User: The target is a transcriptional regulator from Bacillales, possibly just one domain of it: MIGKNICKIRKKKGLTITELANRAGIAKSYVSNIERDVNKNPSINVIEKIASVLEVDLKTLIDPESANETKLPQLDAEWIDLVNELKESGIKKEEIKEFKTLLEFIKWQNKQ

The starting design is an antibody Fv: VH: QITLKESGPTLVKPTQTLTLTCTFSGFVLGGGYESISWIRQPPGKALEWLASIDADDDKFYNPSLKSRLTVTKDTSKNQVVLTMTNMDPVDTATYYCARSEGTITGYWGQGTLVTVSS VL: DIQMTQSPSSLSTSVGDRVTITCRASQDIDNALAWYQQKPGKAPKLLIYDASKLQSGVASRFSGSGSGTDFTFTISSLQPEDVATYFCQQSFSDPETFGQGTKLEIK

Backbone model:
């Protein structure tokens, strides 16, 4: 799944596996294992390196169809309270991006 | 069945150039993700990767040895050739060729001991 | 270059014992680690790839675990034919590098 998405986007960008690997700082053989789905669970750090080279968000690699959605899910009161507590603790918007990236990775990992 | 065999001289003198040939069978170096690697092991010491060549004809070299190494292939003969210049006694080792599919190196030749001495 | 450090350098134990060998990478290599067995005068034999996956035809008493920088190789019950040197190899970043090996002997 993720390997097919990486391969599609890489080819659309006109990059060889070698060019992607060099720019990501990863061995060509290791990137090849990911694209072939031999390595089905690369770490979030590796996926983010690949996404950065391809100039796409992590979500685009994991689930390209849901990456186009901007809908907010309905939240119950416990979740709203947690969000408000985080906001009041002084967490900045830049830090929220890191939490969202981690959440998307956790969601993807649980579906495996 | 997949096999690999190293061939070449077993004794070379300091400053000479070593040429080793890996002859393989049971696969074709053209399936997209296969590669042949040259790896050496000095007596009693750790393995050291030297060079690799893959189906795309991409070549990879250990940076510490890159100026001395050349790897080439002849797919019609099922051969990969390693050339290593300016040999020194510290280069005495068993030299292996091995086949990888991606990161998985599952098939090794028997190795050939190359001794570098006067 | 990524350095691979194995521990212990040698180990002597009894048939039936559980054997544990560790490998530490000098930087994060994800799961790109393999374990090999090498008997005197022979080429290395691949046992474990991707840190934890058993190579086809390898006995199930061999296993591996870990990710990132700390990796463990285990023989659940040592057999006489397991006397060999064992070493790890990273393939995350070129150049591929190998651990110095662990000699395993039977008391």

How does it sit on the target?

Expert: Every structure and outcome here is computed by a structure prediction model, not measured. Numbering is sequential along each chain; H: and L: mark the binder's heavy and light chains, and unprefixed residues are the target's.

H:Asp54, H:Asp56 and H:Asp58 form salt bridges with Lys28, while H:Phe60 lies against it. H:Tyr33 and H:Glu101 meet Arg36, and H:Thr103 sits on the same helix. L:Asp30, L:Asn31, L:Ala32 and L:Phe92 surround Tyr30.

User: What does H:Y33V + H:D58N + L:F92Y do?

Expert: H:Tyr33 rests on Ser32 and Arg36, H:Asp58 bonds with Thr18 and Lys28, and L:Phe92 contacts Ile26, Tyr30, Val46 and the Ala27 backbone. The calculation strongly disfavors this variant. It has no reliable pose, so lost charge and a hydroxyl in a nonpolar patch are only possible causes.

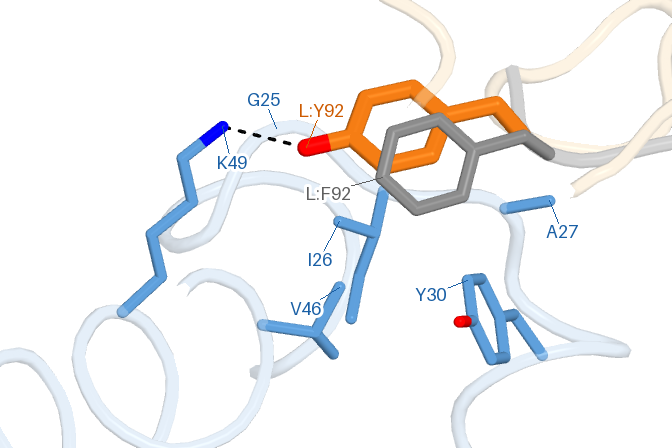
L:F92Y near Ile26, Tyr30 and Val46, with the old side chain gray, the new one orange and target residues blue. Each close-up shows one of several predicted models, with close polar atoms joined by dashes; the description keeps to bonds found in a majority of the models.

User: And H:T103N + L:A32Y + L:D50Y?

Expert: H:Thr103 touches Ser29 and Tyr30 and hydrogen-bonds to Asn33, L:Ala32 touches Tyr30, and L:Asp50 grazes Asn33 and Val38. The combination is heavily disfavored. The model cannot place it with confidence; perhaps the tyrosines crowd the helix.

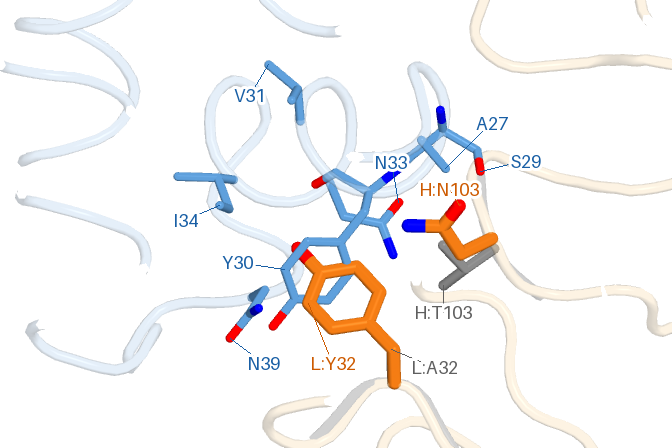
H:T103N + L:A32Y overlaid on the parent's pose, near Ser29, Tyr30 and Asn33.

User: What about H:V28P + L:A32V + L:E96F?

Expert: Only L:Ala32 has a steady contact, with Tyr30. The calculation favors this variant, which becomes the parent. L:Val32 keeps that contact, L:Phe96 settles on Ala27, and L:Ser93 bonds to the Gly25 backbone. Added nonpolar packing may outweigh the loss of the H:Glu101 bridge to Arg36 and the L:Asp30 bonds to Ser43.

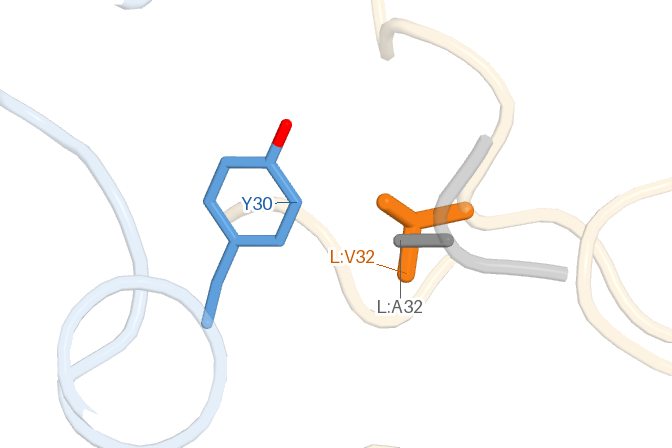
L:A32V beside Tyr30.

User: How does H:G30N + L:S93A fare?

Expert: H:Gly30 has no stable target contact, while L:Ser93 has that bond to Gly25. The pair is favored and carried forward. L:Ala93 only brushes Gly25, Ile26 and Ala27, but L:Asp30 regains its bond to the Ser43 backbone. The serine's bond seems dispensable, though the contacts do not clearly explain the gain.

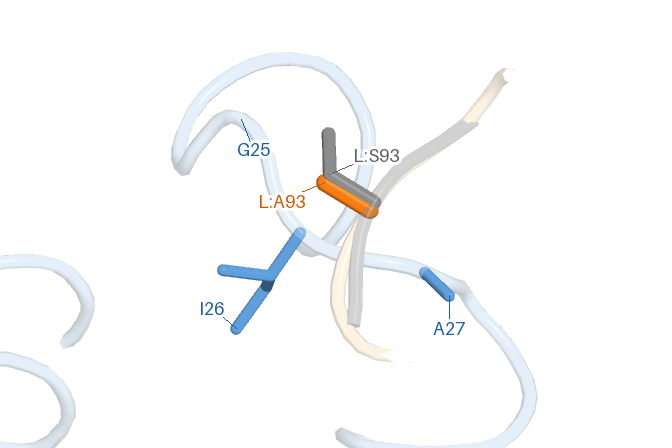
L:S93A beside Gly25, Ile26 and Ala27.

User: What happens with H:G102T + L:D30N + L:V32L?

Expert: H:Gly102 skims Ser29 and Asn33, L:Asp30 bonds to Tyr30 and Ser43, and L:Val32 leans on Tyr30. This set is strongly disfavored and yields no trustworthy pose. Larger side chains at H:102 and L:32 may not fit.

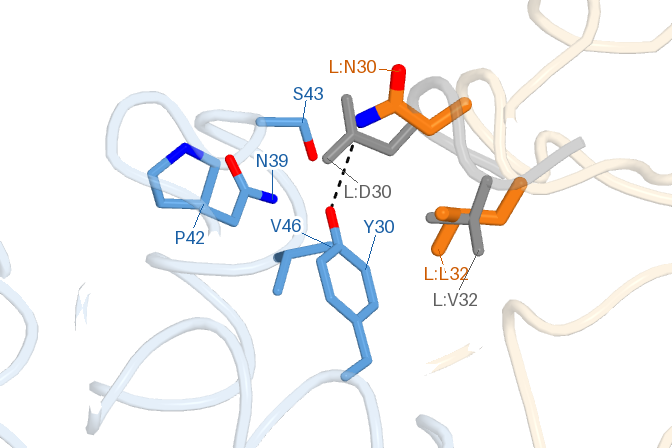
L:D30N + L:V32L near Tyr30 and Ser43.

User: And H:Y33D + L:D30Q?

Expert: In the parent, H:Tyr33 lies against Arg36, and L:Asp30 holds Tyr30 and Ser43. The calculation disfavors the pair by a wide margin. H:Asp33 bridges to Arg36 and L:Gln30 reaches Ser43 and Val46, but the glutamine leaves Tyr30. Hydrogen bonds from H:Thr103 to Asn33 and L:Asp28 to Asn45 also vanish, and the new salt bridge apparently cannot compensate.

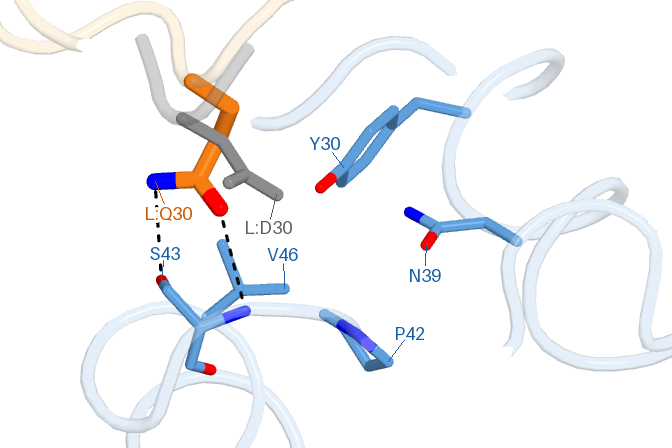
L:D30Q near Tyr30, Ser43 and Val46.

User: What of H:F60L + L:S91T?

Expert: H:Phe60 flanks Lys28, and L:Ser91 just reaches Ala27. The variant is disfavored. L:Thr91 remains marginal and H:Leu60 loses steady contact, suggesting that the ring usefully supports the lysine's hydrocarbon stem.

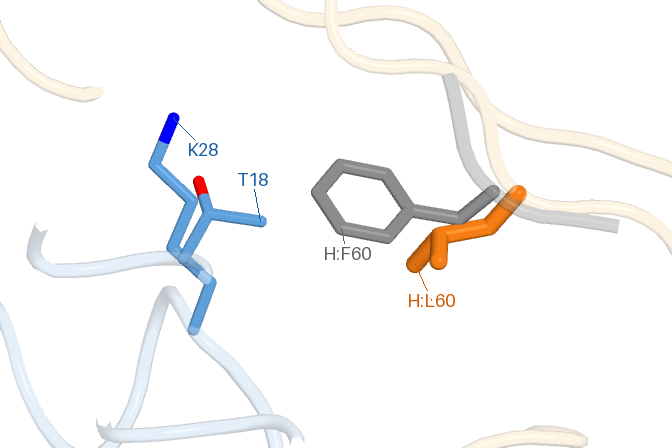
H:F60L near Thr18 and Lys28.

User: How about H:D58L + H:F60I + H:G102R?

Expert: H:Asp58 bonds with Thr18 and Lys28, H:Phe60 adjoins Lys28, and H:Gly102 grazes the helix. The calculation sharply disfavors the set, leaving its placement uncertain. Removing partners of Lys28 while adding a bulky cation plausibly suits this basic surface poorly.

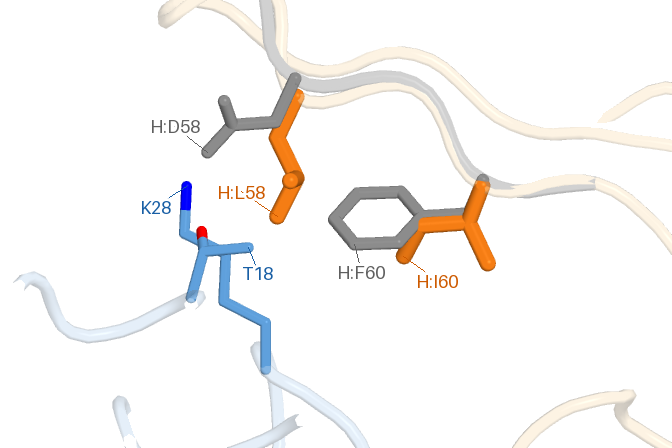
H:D58L + H:F60I overlaid on the parent's pose, near Thr18 and Lys28.

User: And H:D54N + H:D56P + H:F60M?

Expert: All the original residues engage Lys28, the aspartates by charge and the phenylalanine by packing. This variant is heavily disfavored. No dependable pose emerges; the acidic cluster is probably disrupted, and proline may also distort the loop.

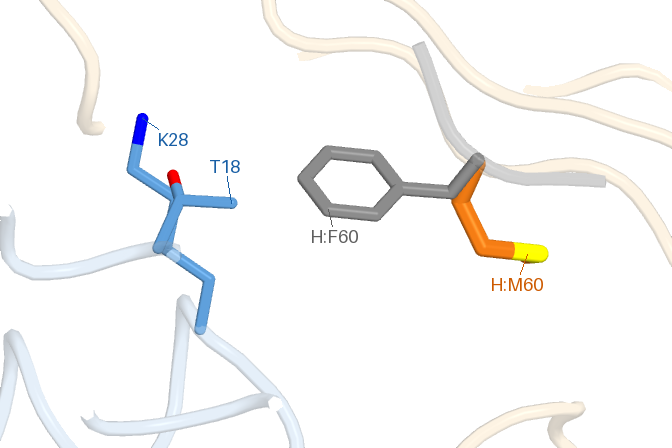
H:F60M overlaid on the parent's pose, near Thr18 and Lys28.

User: What does H:Y33E + H:G102L + H:T103N do?

Expert: H:Tyr33 meets Arg36, H:Gly102 skims the helix, and H:Thr103 contacts Ser29, Tyr30 and Asn33. The calculation disfavors this variant. H:Leu102 gains packing against Asn33, Val38 and Asn39, but H:Glu33 merely brushes Val38 and H:Asn103 only bonds to Ser29. Lost packing against Arg36 and Tyr30 may be the cost.

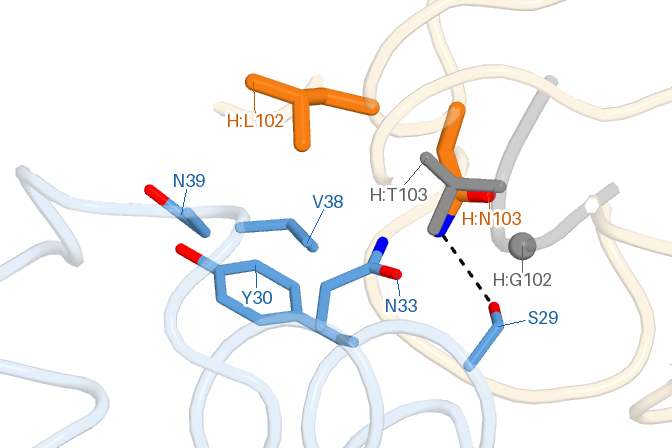
H:G102L + H:T103N near Ser29, Tyr30, Asn33 and Val38.

User: What about H:G31K + H:A55S + L:D94N?

Expert: Neither heavy-chain residue steadily touches the target, and L:Asp94 grazes Ala27. This variant is favored by the calculation and becomes the parent. The new residues add no contacts, yet the H:Glu101 bridge to Arg36 returns. The effect may be indirect, through loop shape or charge.

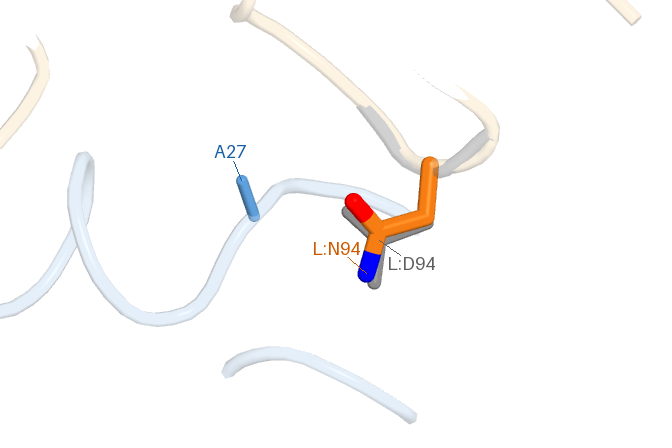
L:D94N beside Ala27.

User: And H:P28S + H:E34L + L:F96L?

Expert: Of these, only L:Phe96 consistently meets the target, at Ala27. The variant comes out disfavored. None of the replacements holds a contact, so L:Leu96 may be too short to reach.

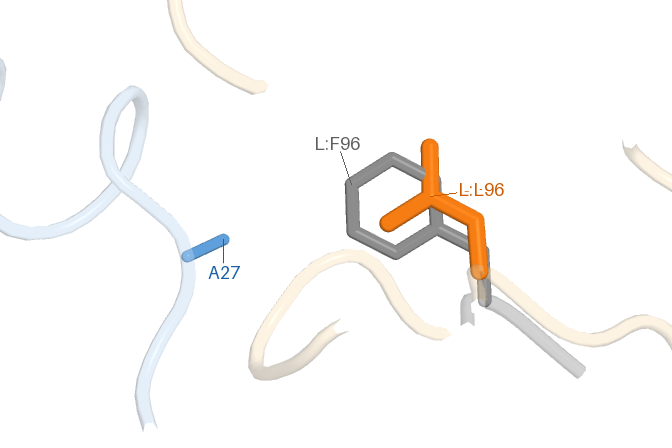
L:F96L beside Ala27.

User: How does H:S55G + L:N94L + L:F96L fare?

Expert: H:Ser55 has no regular target partner, L:Asn94 brushes Ala27, and L:Phe96 rests on it. The calculation disfavors the change. Neither leucine stays on Ala27, and H:Glu101 loses Arg36. This again hints that the ring matters, although no variant isolates it.

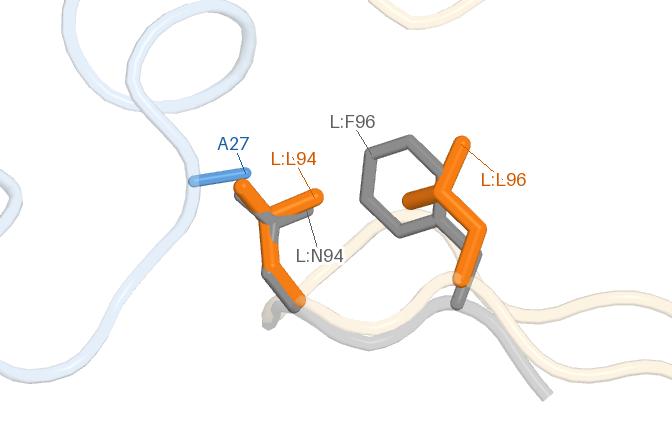
L:N94L + L:F96L beside Ala27.

User: What happens with H:F60D + H:T103N + L:S91G?

Expert: H:Phe60 supports Lys28, H:Thr103 contacts Ser29, Tyr30 and Asn33, and L:Ser91 grazes Ala27. These mutations are strongly disfavored together. H:Asp60 hardly reaches Lys28, L:Gly91 stays marginal, and H:Asn103 keeps only the Asn33 bond. H:Asp56 also loses Lys28, and L:Asp28 loses Asn45. Polar groups seem poor substitutes for the lost packing.

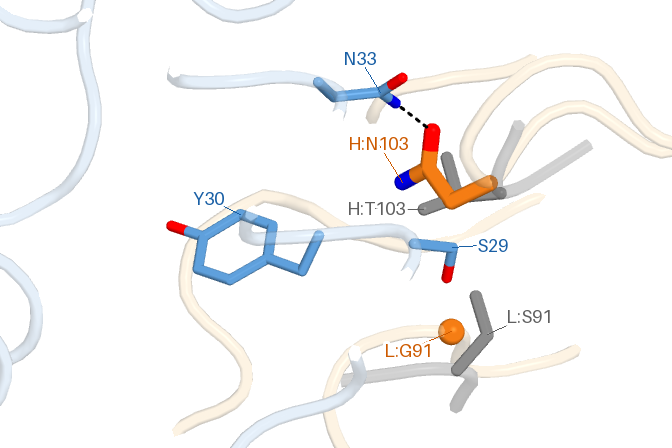
H:T103N + L:S91G near Ser29, Tyr30 and Asn33.

User: And L:V32A + L:A93I + L:N94Q?

Expert: L:Val32 sits against Tyr30, while the others lightly touch the loop from Gly25 to Ala27. The calculation disfavors this variant. L:Ala32 still meets Tyr30, L:Ile93 only brushes Gly25, and L:Gln94 loses contact. L:Asp28 drops its Asn45 bond, but H:Thr103 and L:Asp30 gain contacts, so the cause is unclear.

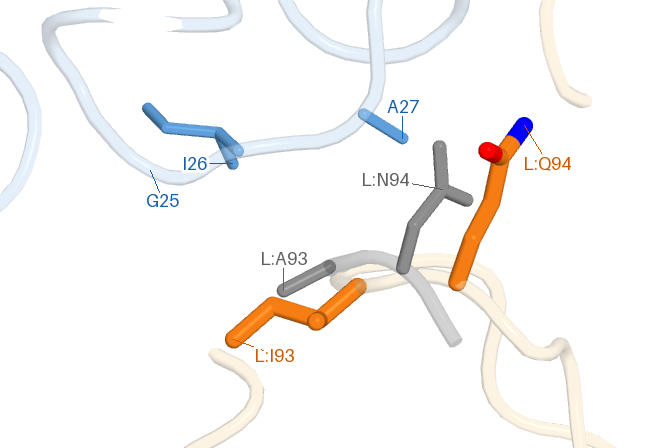
L:A93I + L:N94Q near Gly25, Ile26 and Ala27.

User: Which design is best overall?

Expert: It carries H:V28P + H:G30N + H:G31K + H:A55S + L:A32V + L:S93A + L:D94N + L:E96F, has a confidently predicted interface, and is strongly favored over the start: VH: QITLKESGPTLVKPTQTLTLTCTFSGFPLNKGYESISWIRQPPGKALEWLASIDSDDDKFYNPSLKSRLTVTKDTSKNQVVLTMTNMDPVDTATYYCARSEGTITGYWGQGTLVTVSS VL: DIQMTQSPSSLSTSVGDRVTITCRASQDIDNVLAWYQQKPGKAPKLLIYDASKLQSGVASRFSGSGSGTDFTFTISSLQPEDVATYFCQQSFANPFTFGQGTKLEIK

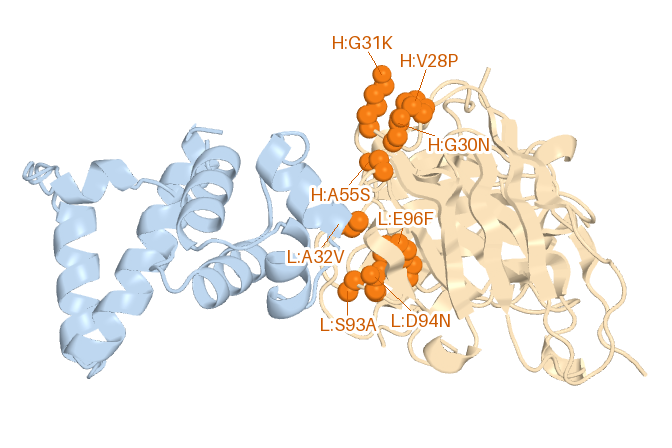
The final complex, with the target pale blue, the binder pale orange and side chains that differ from the start as orange spheres.

User: What does this target want from a binder?

Expert: Mutations always come in groups here, so individual roles are inferred. Around Lys28, the predictions favor aspartates at H:54, H:56 and H:58 with phenylalanine at H:60. Along the helix they favor compact H:Gly102 and H:Thr103, which both packs and hydrogen-bonds, with H:Tyr33 and H:Glu101 at Arg36.

Tyr30 appears best served by L:Asp30, a modest nonpolar residue such as valine at L:32, and L:Phe92. L:Phe96 covers Ala27, and L:Asp28 bonds to Asn45.

The predictions argue against neutralizing the acidic cluster, adding bulk at H:102, going larger than valine at L:32, putting asparagine at H:103, and trading the interface's aromatic rings for smaller or charged side chains.